# A nanobody on the helical face of a HigA antitoxin

The surface covered on this bacterial HigA family antitoxin runs from a polar stretch of helix, across a patch of aromatic and aliphatic side chains, to the protein's N terminus. The binder is a nanobody that meets it mainly through the CDR2 and CDR3 loops.

Target sequence: MRISQYQLAKAINVPARRINEIVHGKRAVTPDTGLRLSRYFGLSERFWLNLQMQYDLEVTKDSLQERLDSEVKPLSCHHSKWI

Starting nanobody: QVQLVETGGGLVQAGGSLRLSCAASGRISSKSDIAWFRQAPGTEREFVALILPNGYALYADSVKGRFVISRDNDKNMAYLQMNSLKSEDTAIYYCGAGSSDLIFLIALFIEYSYWGQGTQVTVSS

Residues are numbered sequentially along each chain, not by an antibody convention. Every structure and outcome here is a computed prediction, with no binding measurement behind it. Each step mutates the working design, the best so far, and is judged against it.

## The polar rim and the aromatic patch

The first step, N54S, shortens the binder's Asn54, which hydrogen-bonds to the target's Glu58 and rests against it. The predicted outcome for engagement of the target is essentially no change. Ser54 keeps the hydrogen bond without the packing, so a small polar donor appears sufficient here. The working design retains Asn54.

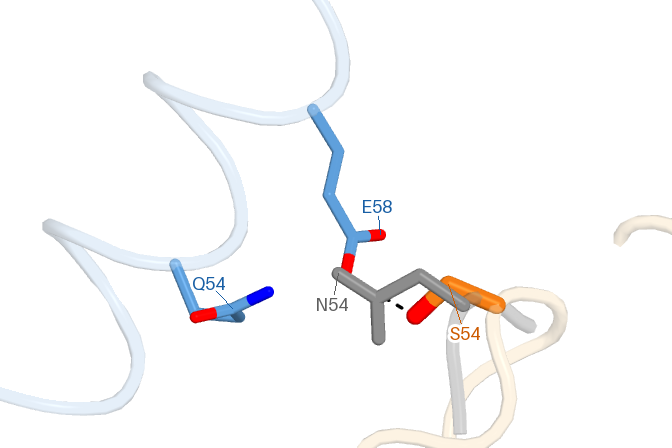
N54S beside the target's Gln54 and Glu58, with the old side chain gray, the new one orange and target residues blue. Only one of the repeated predictions is pictured each time, with dashes for its possible hydrogen bonds; only those that persist from model to model count as bonds in the text.

F109L/Y112I replaces two CDR3 rings. Phe109 sits among the target's Phe41, Leu43, Phe47 and Trp48, while Tyr112 lies against its Met1. With the pair in place, the binder is predicted to underperform the working design. Leu109 reaches only Phe41 and Trp48, and Ile112 just grazes Arg2. Poorer filling of the aromatic patch is a plausible cause, though neither mutation is tested alone.

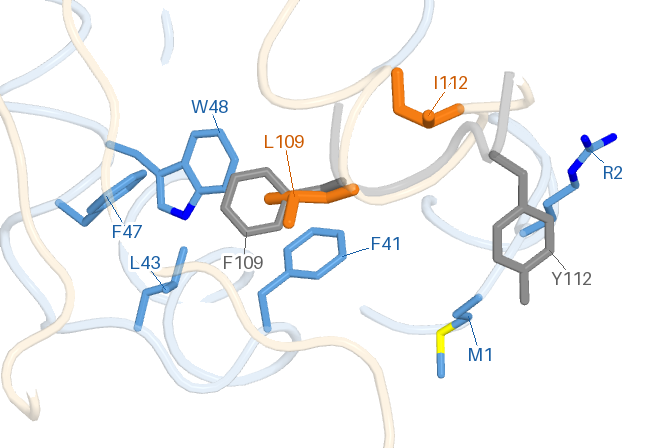
F109L/Y112I with the target's Met1, Arg2, Phe41, Leu43, Phe47 and Trp48.

## Around the target's Tyr55 and N terminus

Y56T/D101L alters the binder's Tyr56, which leans on the target's Gln54, and Asp101, which only brushes its Tyr55. The change hurts predicted binding badly, and no reliable bound arrangement emerges. Either the loss of a broad ring or the replacement of an acid by a hydrophobic group could be responsible.

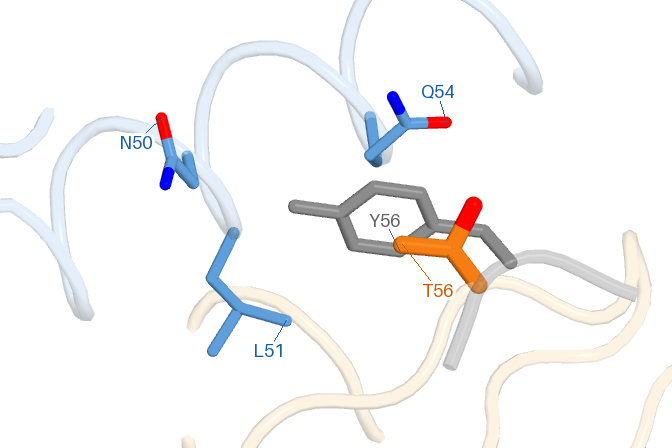
Y56T near the target's Asn50, Leu51 and Gln54.

D101F/Y112S puts a ring at Asp101, on the fringe of the target's Tyr55, and removes the one that Tyr112 lays on its Met1. Applied to this binder, the pair is predicted to be highly detrimental. The variant cannot be placed with confidence, so there are no new contacts to show which mutation matters more.

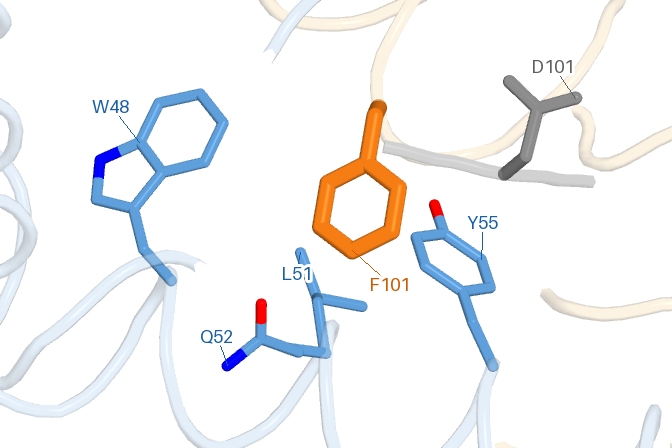
D101F, laid onto the earlier design's pose, near the target's Trp48, Leu51, Gln52 and Tyr55.

D101P changes only Asp101, with its glancing touch on the target's Tyr55. In the model, this seems to hurt. Pro101 does pack against Tyr55, but the binder's Asp33 loses its hydrogen bond to that residue, and Leu52 loses contact with it too. Proline restricts the backbone and may unsettle neighbors that contribute more than it does.

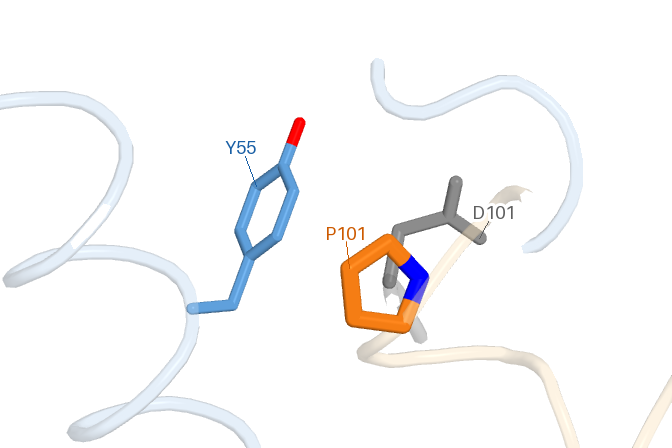
D101P next to the target's Tyr55.

F109L/I110K mutates Phe109, in the aromatic patch, along with Ile110, which touches the target's Ile3 and Phe41 and makes a backbone-to-backbone hydrogen bond with Ile3. When the pair enters the working design, predicted binding declines steeply, leaving no dependable pose. The loss exceeds that of the earlier Leu109 pair, suggesting that lysine's charge is poorly tolerated in this nonpolar setting.

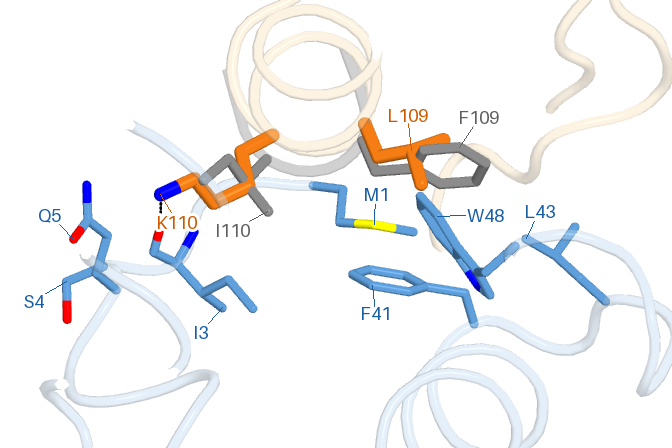
F109L/I110K among the target's Met1, Ile3, Gln5, Phe41, Leu43 and Trp48.

D101F is next tried by itself, again replacing the acid that skims the target's Tyr55. The predicted outcome is a loss, though a smaller one than with Y112S alongside. The pose is too uncertain to interpret. Since phenylalanine and proline each fare worse alone, Asp101 may support the loop's shape or its exposure to water.

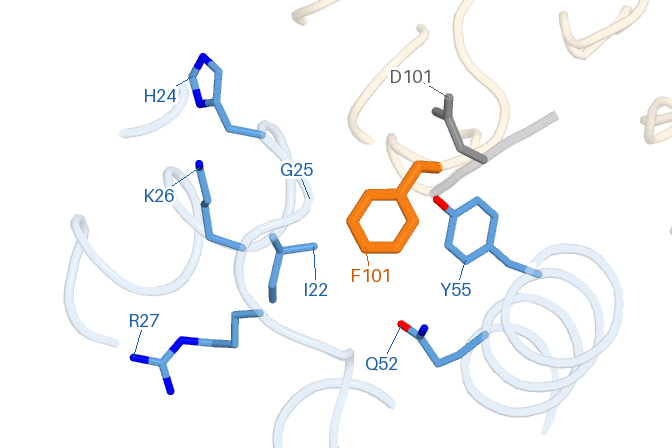
D101F with the target's Ile22, His24, Lys26, Arg27, Gln52 and Tyr55.

## The edge at the target's Val23

I103G removes the side chain of the binder's Ile103, which rests on the target's Val23 and His24. With glycine in place, the binder is predicted to outperform the working design. Gly103 scarcely reaches Val23, so its own contacts do not explain the gain. Less bulk or a freer backbone may let CDR3 settle more comfortably. I103G is carried forward.

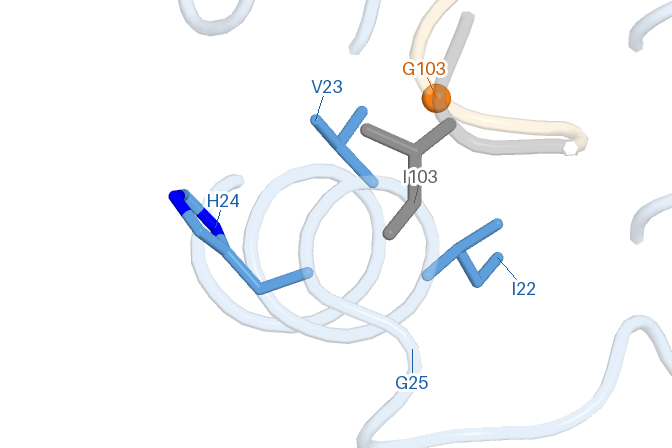
I103G beside the target's Ile22, Val23, His24 and Gly25.

## The helix bearing Leu51

L52F/S100D enlarges the binder's Leu52, now nestled against the target's Leu51, Gln54 and Tyr55, and adds charge at Ser100, which lightly touches Tyr55. The change greatly hurts predicted binding, and the model finds no convincing complex. The ring may fit the leucine's site poorly, or a second acid beside Asp101 may be unfavorable.

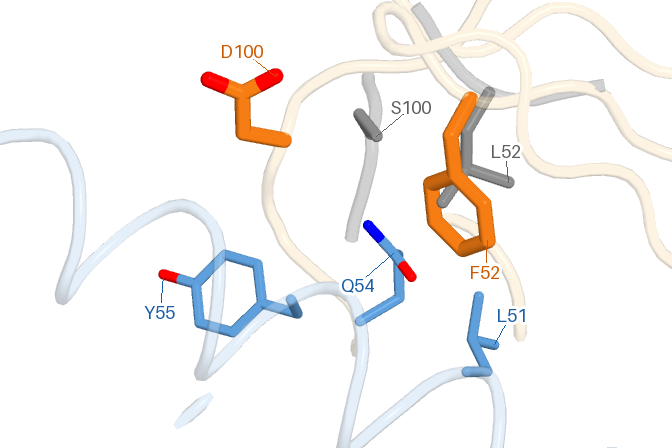
L52F/S100D against the target's Leu51, Gln54 and Tyr55.

D33H/L105K involves Asp33 in CDR1, the hydrogen-bond partner of the target's Tyr55, and Leu105, which contacts its Phe47, Trp48 and Leu51. The pair is predicted to be severely detrimental to binding. No trustworthy pose results. Burying lysine among nonpolar groups would be costly, and histidine may not reproduce the hydrogen bond, but the two effects cannot be separated.

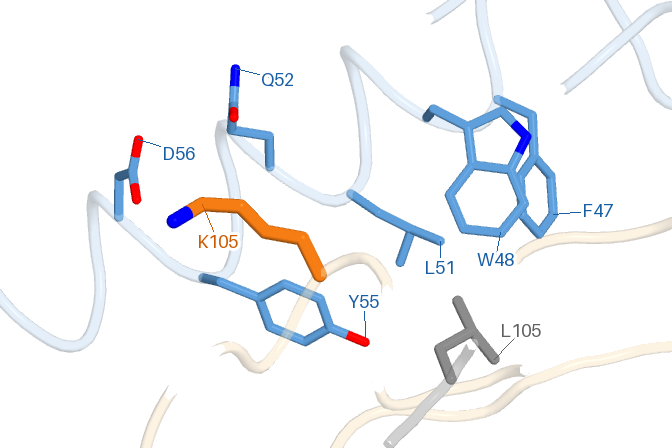
L105K, laid onto the earlier design's pose, near the target's Phe47, Trp48, Leu51 and Tyr55.

L52E returns to the binder's Leu52 and its seat on the target's Leu51, Gln54 and Tyr55. This single change seems to hurt the modelled interaction greatly, and the binder has no well-defined placement. A carboxylate would probably have to shed water against a largely nonpolar surface. Together with the Phe52 pair, this suggests a site suited to a compact aliphatic side chain.

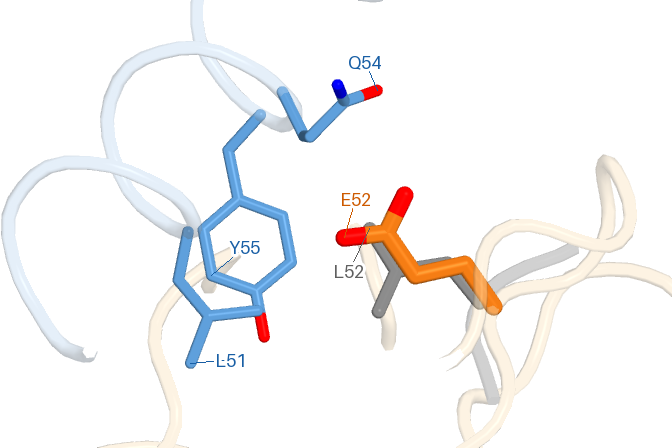
L52E, laid onto the earlier design's pose, facing the target's Leu51, Gln54 and Tyr55.

## CDR3 between the helix and the N terminus

A107Q/E111S changes Ala107, which has no consistent target contact, and Glu111, whose initial salt bridge with the target's Arg2 has dwindled to a slight touch. When both are introduced, predicted binding improves. Gln107 reaches the target's Val23, Ser111 remains marginal to Arg2, and the binder's Ile110 gains contact with Gln5, although Leu105 slips off Leu51. The added packing may help, but neither mutation can be credited alone. Both join the working design.

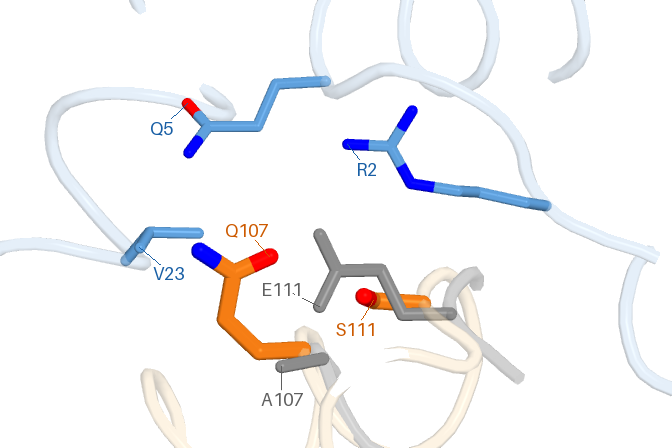
A107Q/E111S with the target's Arg2, Gln5 and Val23.

L105I/Y112G reshapes Leu105, now on the target's Phe47 and Trp48, and strips away Tyr112, which lies on Met1 and hydrogen-bonds to its backbone. The predicted outcome is an improvement. Ile105 contacts Trp48 and Leu51, while Gly112 hardly meets Arg2. The binder's Asn54 gains a hydrogen bond to the target's Gln54, and Gln107 leaves Val23.

The loop may be seating itself differently, with position 105 still hydrophobic. Tyr112 is evidently dispensable in this setting, which cautions against blaming its removal for the earlier losses. Both mutations are kept.

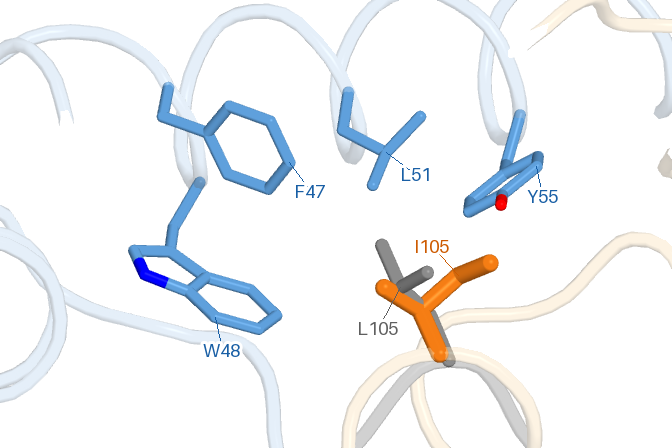
L105I among the target's Phe47, Trp48, Leu51 and Tyr55.

D101P/I110L combines proline at Asp101, still peripheral to the target's Tyr55, with an isomer swap at Ile110, which contacts its Ile3, Gln5 and Phe41. The resulting binder is predicted to fall far short of the working design. Pro101 packs on Leu51 and Tyr55, and Leu110 trades Phe41 for Leu8. The binder's Asp33 loses Tyr55 altogether, and Asn54 loses its bond to the target's Gln54. The disruption at Tyr55 resembles that seen earlier with proline.

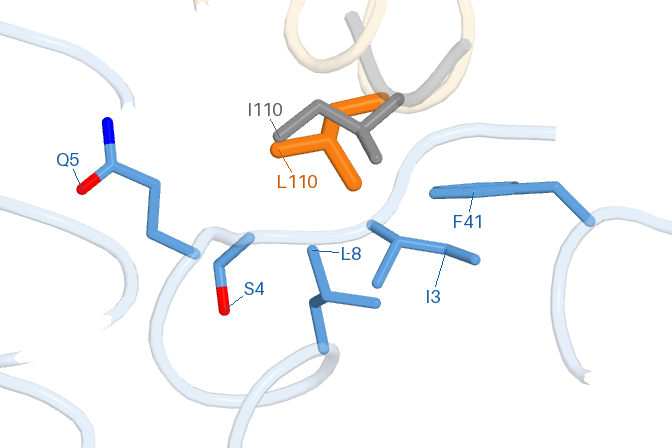
I110L, from the D101P/I110L pair, with the target's Ile3, Gln5, Leu8 and Phe41.

I110L alone tests the same swap against the target's Ile3, Gln5 and Phe41. The change is about neutral for predicted binding. Leu110 preserves the backbone hydrogen bond and the packing on Ile3 and Gln5, again exchanging Phe41 for Leu8. Either aliphatic shape apparently serves, and the working design keeps Ile110.

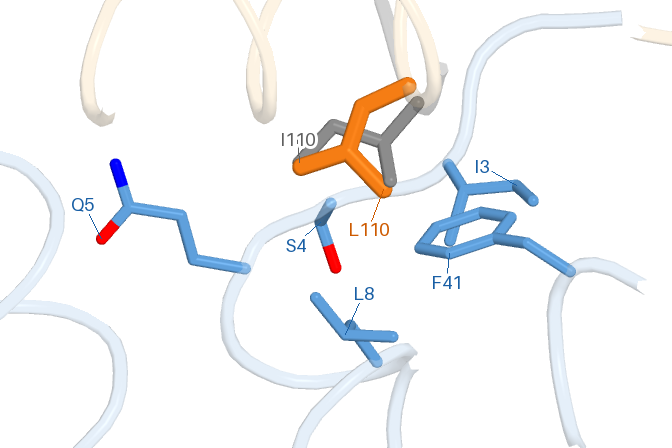
I110L by itself, near the target's Ile3, Gln5, Leu8 and Phe41.

D101P alone replaces Asp101 at the margin of the target's Tyr55, this time in the revised loop. It is predicted to be detrimental, though less so than when paired with I110L. Pro101 touches Leu51 and Tyr55, but the binder's Asp33 and Leu52 both lose Tyr55. Every proline variant breaks the Asp33 hydrogen bond, making that a likely part of the cost. Asp101 stays.

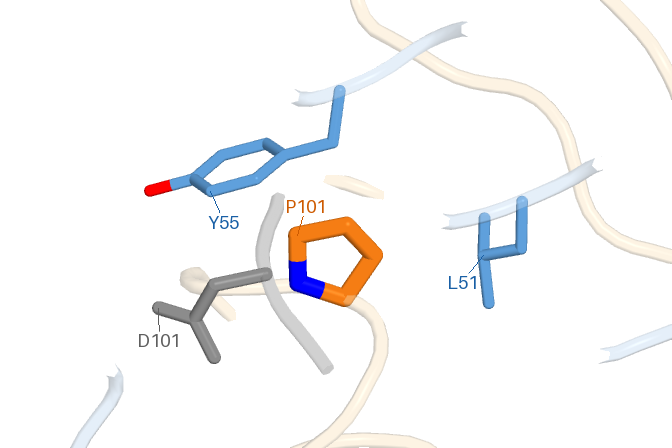
D101P beside the target's Leu51 and Tyr55.

## What this surface asks of a binder

The best design overall carries I103G/L105I/A107Q/E111S/Y112G, all in CDR3. It is predicted to bind far better than the starting nanobody, with a confidently modelled interface.

Final nanobody: QVQLVETGGGLVQAGGSLRLSCAASGRISSKSDIAWFRQAPGTEREFVALILPNGYALYADSVKGRFVISRDNDKNMAYLQMNSLKSEDTAIYYCGAGSSDLGFIIQLFISGSYWGQGTQVTVSS

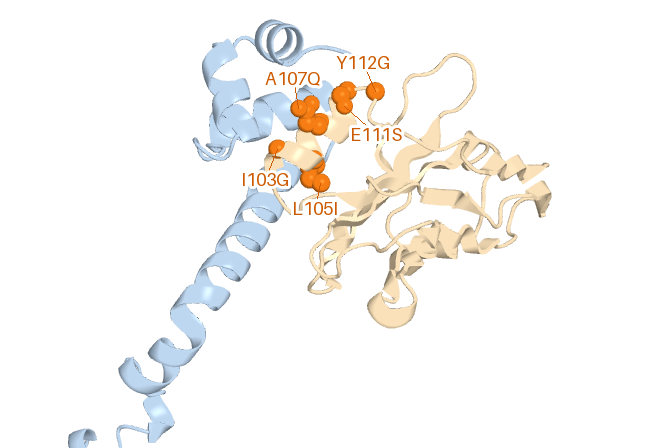
The whole final complex, with the target pale blue, the binder pale orange and side chains that differ from the start as orange spheres.

The predictions favor a continuous hydrophobic cover over the target's Phe41, Leu43, Phe47, Trp48 and Leu51. The binder supplies it with an aromatic ring at 109 and aliphatic side chains at 102, 105 and 106, backed by its own Phe47, Leu50 and Leu58, though several of these were never varied. Position 110 accepts isoleucine or leucine while its backbone pairs with the target's Ile3.

Around the target's Tyr55, the models prefer the binder's Leu52, the hydrogen bond from Asp33, and aspartate at 101 despite its slight contact. Asparagine or serine at 54 can serve the target's Glu58. Glycine is favored at 103, and small residues are accommodated at 111 and 112.

The predictions argue against an acid at 52 and against proline or a bulky hydrophobic residue at 101. Less certainly, since these changes came only in pairs, they discourage lysine at 105 or 110 and shrinking Phe109. A new contact appears to be worth little if it displaces those already holding Tyr55.